Nanobody variants against a ZPR1-type zinc finger protein

The target is a ZPR1-type zinc finger domain-containing protein from the TACK group of archaea. The site consists mainly of strands bearing aromatic and aliphatic side chains, bordered by loops and helices, with several charged residues.

Target sequence: MSDSVPQTKPVWTVIVQCPRCGGDMQVSDYIYEMPIVGKVLISSGKCVKCGYRHSDARAMESHGPQRLVLRVEGPEDLNALVIRSSSASIRMPELGVEINPGPAAQGFITTVEGVLDRVLQVLDALRDDPDVNKEEWARRRREVVEAKEGKRKFTFIIEDPEGVSRIVSDKAERERLYSGYIA

Starting nanobody (VHH): QVQLQESGGGLVQAGGSLRLSCTTSGFTSNIFVLSWFRQAPGEEREFVGAIIVIFGGTTYADSVEGRFTISRDNAKNTFYLQMNSLKTEDTAVYYCARARFFNALTYGEEDYDVWGQGTQVTVSS

Backbone model:
């Protein structure tokens, strides 16, 4: 009997123009089956000329434009699975955090705690930036660390006009968004 | 303390097989990517293969596809790299590494935040 995990091959591979340098960039798409969420598409690539990296993640089933809200109050909420597509924003108002969509935005799969780790990585990269107020930086960093440690409650919000992001939690609340202009 | 430790390296004849282990400790979540990288003397560290743990899906560098396989033990604290049909160009120090984001099916080491110390594999002709 084989001890191996089945190999995952891309369902397709395309060459696209690198958005940073215009060179050829090979992008591969992969489909995985995931409990509760169903099929998930992972897209990845790297430009060989400039090193620009493409990454995206999305549920294959769309729920239409939506807002997902999770009140993070304990360890189980911090461990909630998050699928964030590049079309989605993430906001944590109590922590002053906003992650915006856009052509250069990266999609990912992680946990709520993992998103906080990325916020800390960004904050730490700014430690020695001369345009950054050091007292405000230190306060923000402390608040995010406290949130990661479960010592500070906060609200975790995903807004996704394509409806392909997910928060996997019984506590997550879903609000359907109209485009708002025709209904 | 999140830690990774490789083992199982050694000397093996070309055409032979070897199985490396990566033992994990201090992990609090099953949501991560575990990858193997290797580095030959005087060269940059290169991607060998990855497993997205929650999915069980794997991907491999072209140079090892079909010959190497990543798996996980039943206790879920050890990952394996089964290396078959070894060639002399497979000689390197092999590292396991962890990334917390699944968008890290890329081949760049910059996405990996925890690394093991490495284990030497030498393939003789």
């Amino acid at each position: 009997m084989s001890d191996s995990v089945p190999q995952t091959k891309p369902v397709w591979t395309v060459i696209v123009q690198c958005p940073r340098c215009g060179g050829d960039m090979q992008v591969s798409d992969y489909i995985y089956e995931m409990p509760i969420v169903g099929k998930v598409l992972i897209s990845s690539g790297k430009c060989v000329k400039c090193g620009y990296r493409h990454s995206d993640a999305r549920a294959m089933e769309s729920h239409g434009p939506q807002r997902l809200v999770l009140r993070v109050e304990g360890p189980e909420d911090l461990n909630a699975l998050v699928i964030r597509s590049s079309s989605a924003s993430i906001r944590m108002p109590e922590l002053g955090v906003e992650i915006n969509p856009g052509p250069a935005a990266q999609g990912f799969i992680t946990t709520v705690e993992g998103v906080l780790d990325r916020v800390l990585q960004v904050l730490d990269a700014l430690r020695d930036d001369p345009d950054v107020n050091k007292e405000e930086w230190a306060r923000r960093r402390r608040e995010v660390v406290e949130a990661k440690e479960g010592k500070r409650k906060f609200t975790f919000i995903i807004e996704d006009p394509e409806g392909v992001s997910r928060i996997v939690s019984d506590k997550a609340e879903r609000e359907r968004l109209y485009s708002g202009y025709i209904a | 303390q999140v830690q990774l430790q490789e083992s199982g390296g050694g000397l093996v004849q070309a055409g032979g097989s070897l199985r490396l282990s990566c033992t994990t400790s201090g992990f609090t979540s099953n949501i991560f990517v575990l990858s193997w990288f290797r580095q030959a003397p005087g060269e940059e560290r290169e991607f060998v293969g990855a497993i997205i743990v929650i999915f069980g899906g794997t991907t491999y560098a072209d140079s090892v596809e079909g010959r190497f396989t990543i798996s996980r033990d039943n206790a879920k604290n050890t990952f394996y790299l089964q290396m078959n049909s070894l060639k002399t160009e497979d000689t390197a120090v092999y590292y396991c590494a962890r990334a917390r984001f699944f968008n890290a099916l890329t081949y760049g080491e910059e996405d990996y935040d925890v690394w093991g110390q490495g284990t030497q594999v030498t393939v003789s002709s």

All structures and outcomes here are computed, and none is confirmed by experiment. Numbering is sequential along each chain, and residues belong to the binder unless called the target's. Each design is built on and compared with the running best, initially the starting nanobody.

1. Would you estimate that R100L, in CDR3, improves, impairs or maintains binding? Result: it likely impairs it. Leucine keeps the backbone hydrogen bond to target T110 and rests against target G114, but gives up arginine's salt bridges to target E113 and D117. This acidic helix seems to prefer a positive partner.

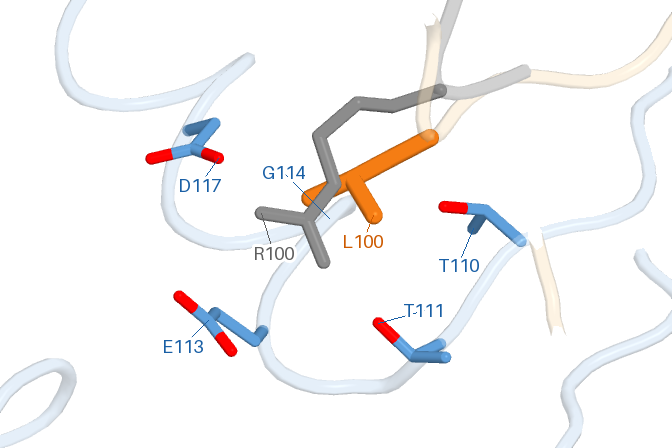
R100L beside target T110, E113 and D117, with the old side chain gray, the new one orange and target residues blue. Throughout, dashed lines are the polar contacts of just the one model drawn; the text goes by what most predictions agree on, which may be fewer bonds.

2. Is I31M/F55H/F102Y enhancing, neutral or detrimental for affinity? Result: predicted to be severely detrimental. These positions, one in each CDR, originally cover target Y32, M34, L81 and I109 through T111. The variant cannot be placed reliably, so disruption of that largely hydrophobic contact is only a guess, and no single mutation takes the blame.

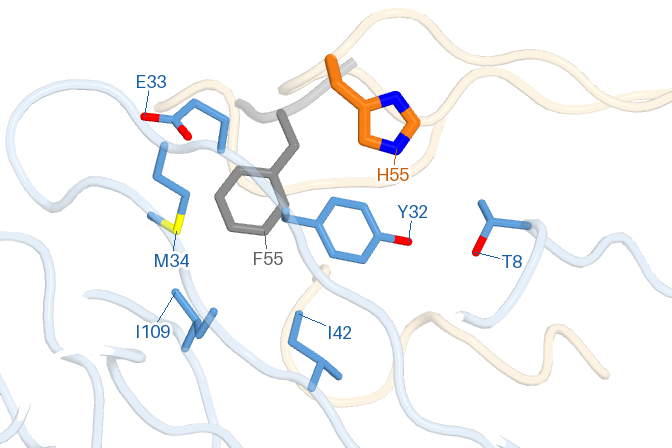
F55H near target Y32, M34 and I109.

3. What would you expect from N103Q/L105Q/Y107A in CDR3? Result: expect roughly unchanged binding. Q103 keeps a hydrogen bond to target S55 but loses target G107 and F108, while A107 gives up a marginal touch on target Y30. Q105 and A104 now meet that tyrosine, so gains may offset losses. The running best stands.

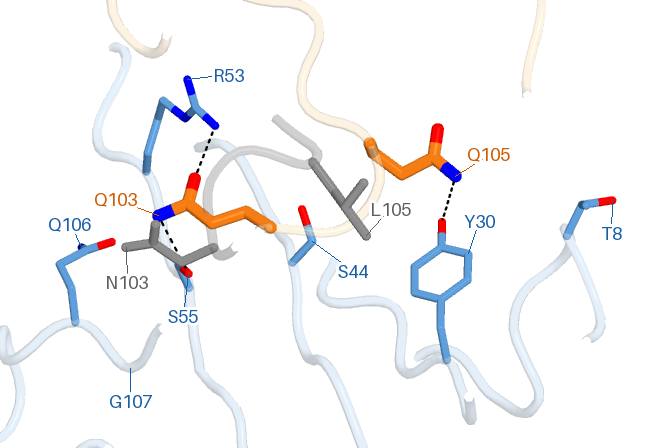
N103Q and L105Q with target Y30, S44 and S55.

4. Could you tell me whether N103I makes a weaker or a stronger binder? Result: weaker, by prediction. Isoleucine still lies against target S55, but the hydrogen bonds to target S55 and G107 disappear, along with contact to target F108. A polar side chain appears to suit this spot better.

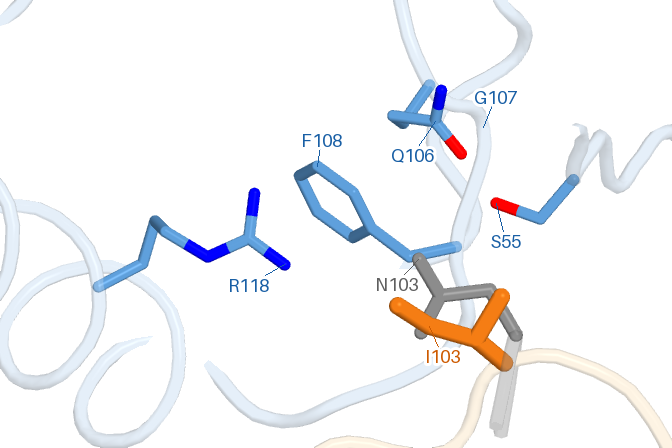
N103I beside target S55, G107 and F108.

5. Does I54F/R100F/F102V improve, impair or maintain binding? Result: it likely impairs it. Beforehand, I54 in CDR2 touches target M34, F102 lies along target I109, and R100 pairs with the acidic helix. Phenylalanine cannot form those salt bridges, but without a dependable model of the complex the cause stays open.

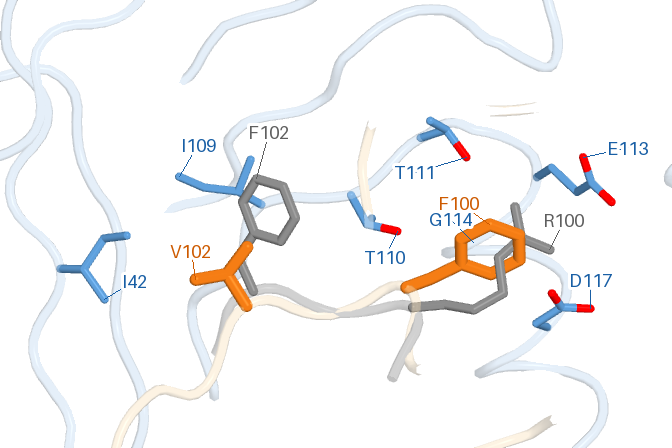
R100F and F102V among target I109, E113 and D117.

6. How would you classify the effect of I54V/F102Y/D111R on affinity? Result: detrimental, as modelled. Y102 adds a hydrogen bond to target Y32, but the shorter V54 hardly reaches target M34. Position 111 trades a salt bridge with target R53 for a like charge near target R118. That reversal plausibly hurts, though it is not tested alone.

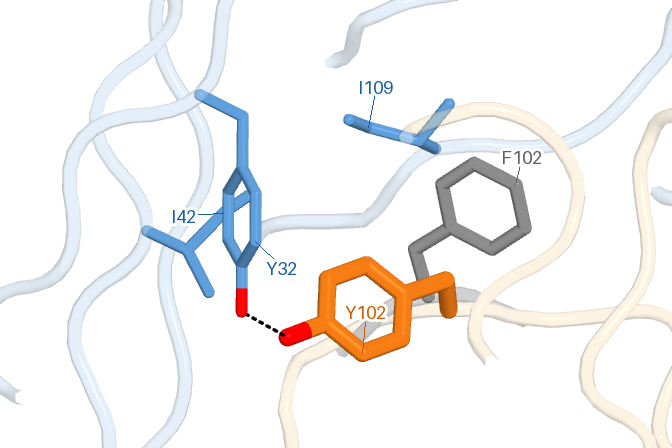
F102Y with target Y32, I42 and I109.

7. What should happen with G57D/A104P, in CDR2 and CDR3? Result: expect stronger binding. Where glycine only grazes target P6 and T8, aspartate settles against both and against target Y32. Proline reaches target Y30, where alanine has no stable contact, and may also stiffen the loop. Their shares cannot be separated, and both enter the running best.

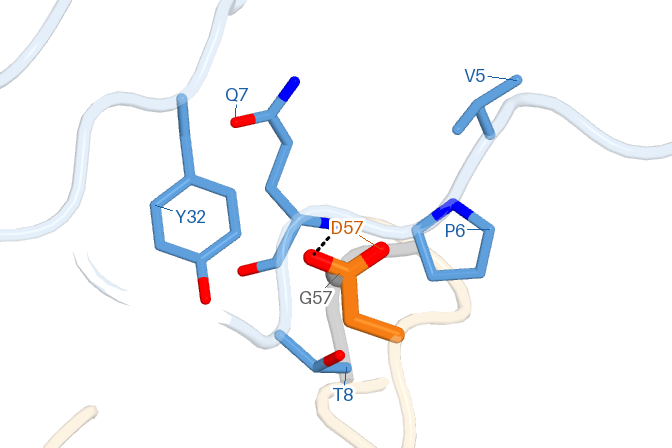
G57D beside target P6, T8 and Y32.

8. Might T58V/F101T make this a stronger binder, or a weaker one? Result: a weaker one, in the prediction. V58 gains contacts with target V5 and Q7. The F101 ring lies against target F108, T110, G114 and R118, a patch that the small threonine merely brushes. N103 also loses its hydrogen bond to target S55.

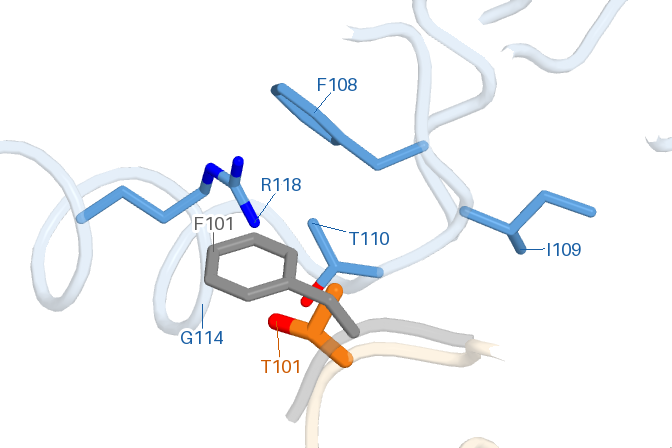
F101T among target F108, T110, G114 and R118.

9. What is your estimate for T58V alone, in CDR2? Result: it likely maintains binding. Valine replaces a faint touch on target T8 with contacts to target V5 and P6, while some CDR3 contacts lapse, again including N103's bond to target S55. The mutation is not kept, but it points to F101T as the liability in design 8.

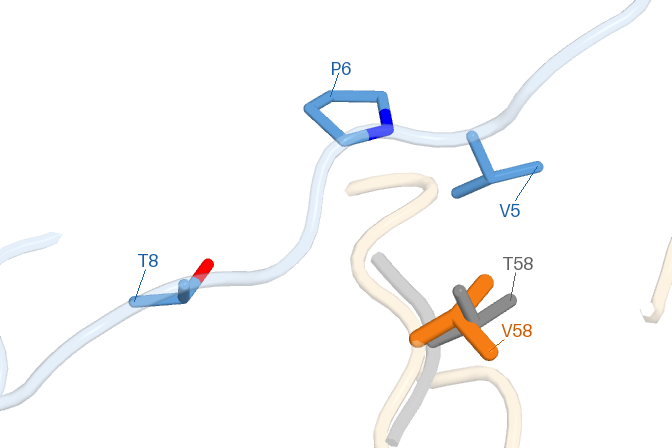
T58V near target V5, P6 and T8.

10. Would you call L105F/D113E, in CDR3, enhancing, neutral or detrimental? Result: detrimental to predicted affinity. F105 keeps target Y30 and exchanges target S44 for T8, and position 113 no longer sits near the like charge of target D117. However, the binder shifts, and T28, D57 and R100 lose contacts with target N79, Y32 and T111, respectively. Either mutation could be responsible.

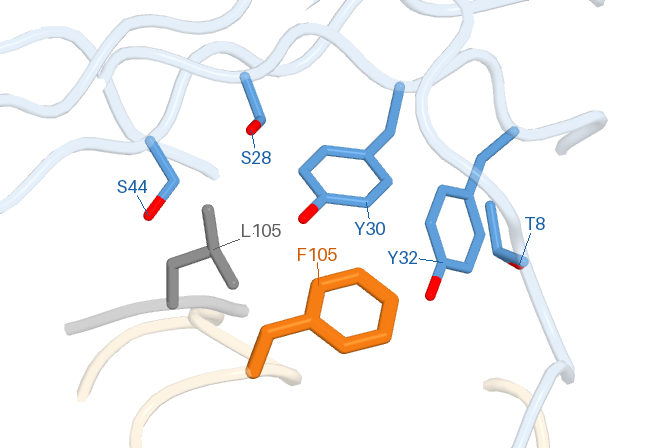
L105F with target T8, Y30 and S44.

11. What would you expect if E110D were applied to CDR3? Result: expect about the same binding. The shorter acid loses the salt bridge to target R53, perhaps cheaply because D111 also pairs with that arginine. The running best keeps E110.

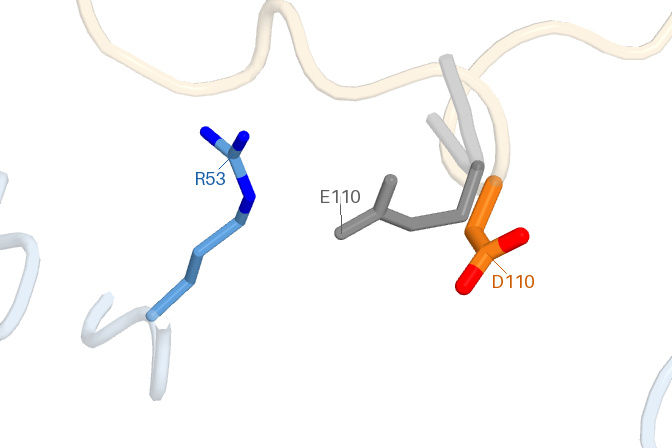
E110D beside target R53.

12. Can you say whether T106N makes the binder weaker or stronger? Result: neither, just equivalent in the prediction. Both small polar side chains lean on target R53 from CDR3, so little changes and T106 stays.

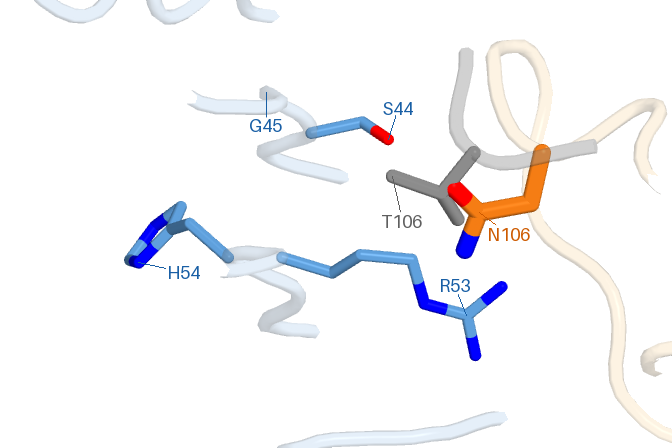
T106N near target S44 and R53.

13. Would F55V, in CDR2, improve, impair or maintain binding? Result: it likely improves it. Valine touches target Y32 and M34 just as phenylalanine does, while I54 gains target M34 and P35, and S29 gains target N79. The smaller side chain may let the loops settle closer. V55 joins the running best.

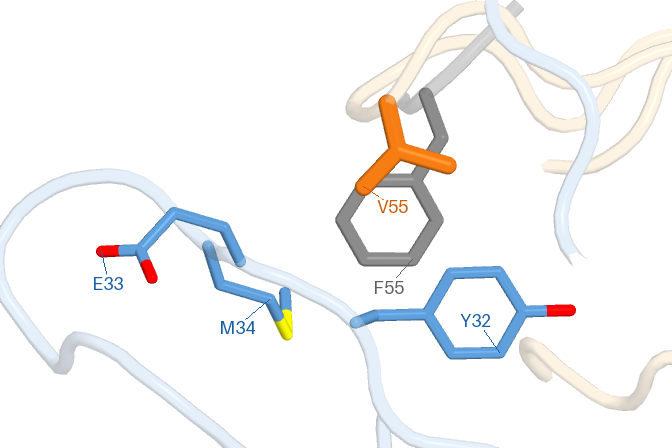
F55V with target Y32, E33 and M34.

14. How do you class R100A/F102L/L105V: enhancing, neutral or detrimental? Result: enhancing, as computed. A100 loses both salt bridges, L102 retains only target I109 among phenylalanine's partners, and V105 moves from target S44 and G45 to target Y30. These contacts do not explain the gain. All three mutations are carried forward.

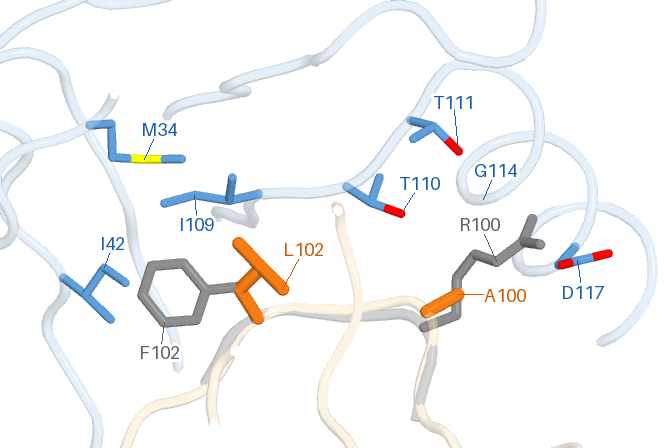
R100A and F102L among target I42, I109, E113 and D117.

15. What do you anticipate from A100R? Result: expect stronger binding. Alanine offers only a backbone hydrogen bond to target T110. Arginine adds a hydrogen bond to target T111 and restores the salt bridges to target E113 and D117. It enters the running best, and suggests that design 14 advances through F102L, L105V or both, despite R100A.

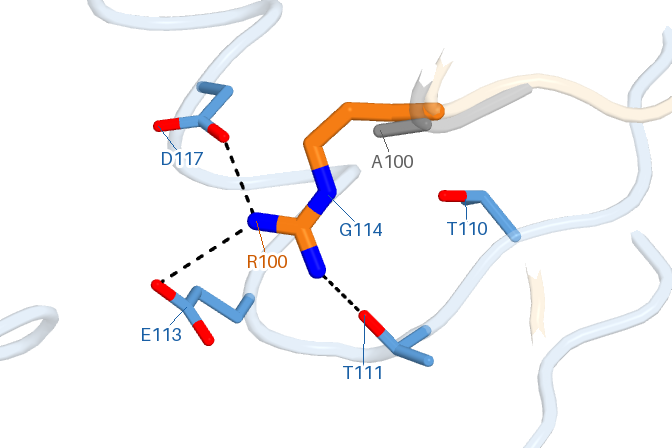
A100R beside target T111, E113 and D117.

16. Could you tell me whether L102A/N103V/Y107T strengthens or weakens the binder? Result: it is predicted to be far weaker. A102 still holds target I109, and T107 just grazes target R53. V103 trades a hydrogen bond with target S44 for contacts with target I42 and I109. The binder moves, and CDR1 loses contacts with target N79 and T110, which may explain the combined penalty.

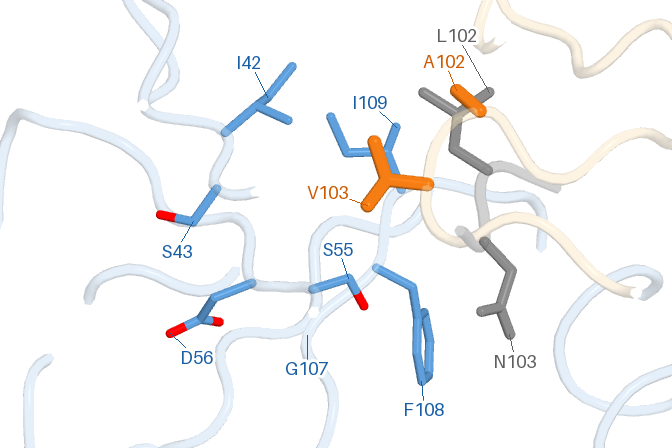
N103V and L102A near target I42 and I109, with the old binder superimposed on the new pose.

17. Do you estimate that D57S/R100N improves, impairs or maintains binding? Result: it likely impairs it. Serine loses aspartate's hydrogen bond and packing with target Y32. Neutral asparagine hydrogen-bonds to target D117 but cannot replace the salt bridges. Both losses may contribute.

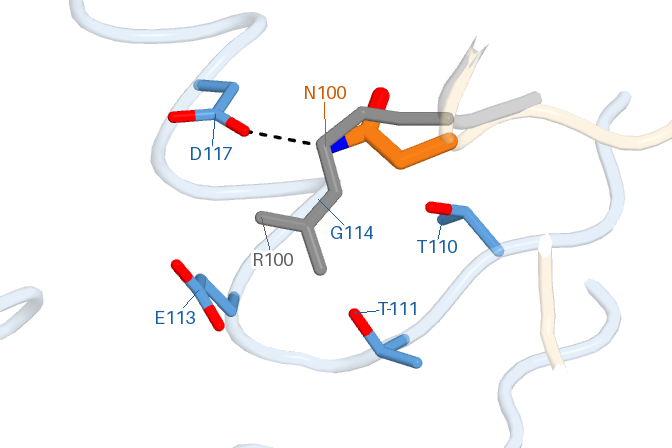
R100N with target T110, E113 and D117.

Design 15 is the best overall. It carries F55V/G57D/F102L/A104P/L105V and is predicted to bind far better than the start, with a confidently modelled interface.

Final sequence: QVQLQESGGGLVQAGGSLRLSCTTSGFTSNIFVLSWFRQAPGEEREFVGAIIVIVGDTTYADSVEGRFTISRDNAKNTFYLQMNSLKTEDTAVYYCARARFLNPVTYGEEDYDVWGQGTQVTVSS

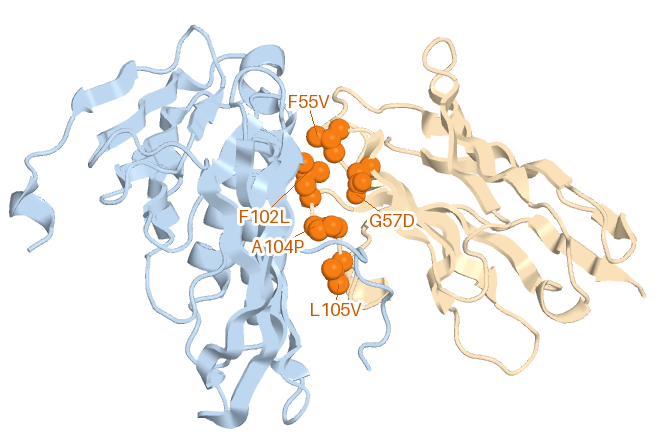
The final complex, with the target pale blue, the binder pale orange and side chains that differ from the start as orange spheres.

What does this target want from a binder? The predictions favor a CDR3 with arginine at 100 facing target E113 and D117, a large hydrophobic ring at 101 against target F108, T110 and R118, and a backbone hydrogen bond from 102 to target I109. Leucine serves at 102 and a polar amide at 103. Compact P104 and V105 cover target Y30, although neither is tested alone, and acidic side chains at 110 and 111 face target R53.

In CDR2, the predictions favor valine over phenylalanine at 55, with I54 on target M34 and P35 and D57 bonded to target Y32. CDR1 contributes contacts around target N79 and L81. Positions 58, 106 and 110 tolerate the modest changes tried. The changes to avoid are removing the charge at 100, shrinking 101 to threonine, placing a branched hydrophobic residue at 103 and, less certainly, making 111 positive.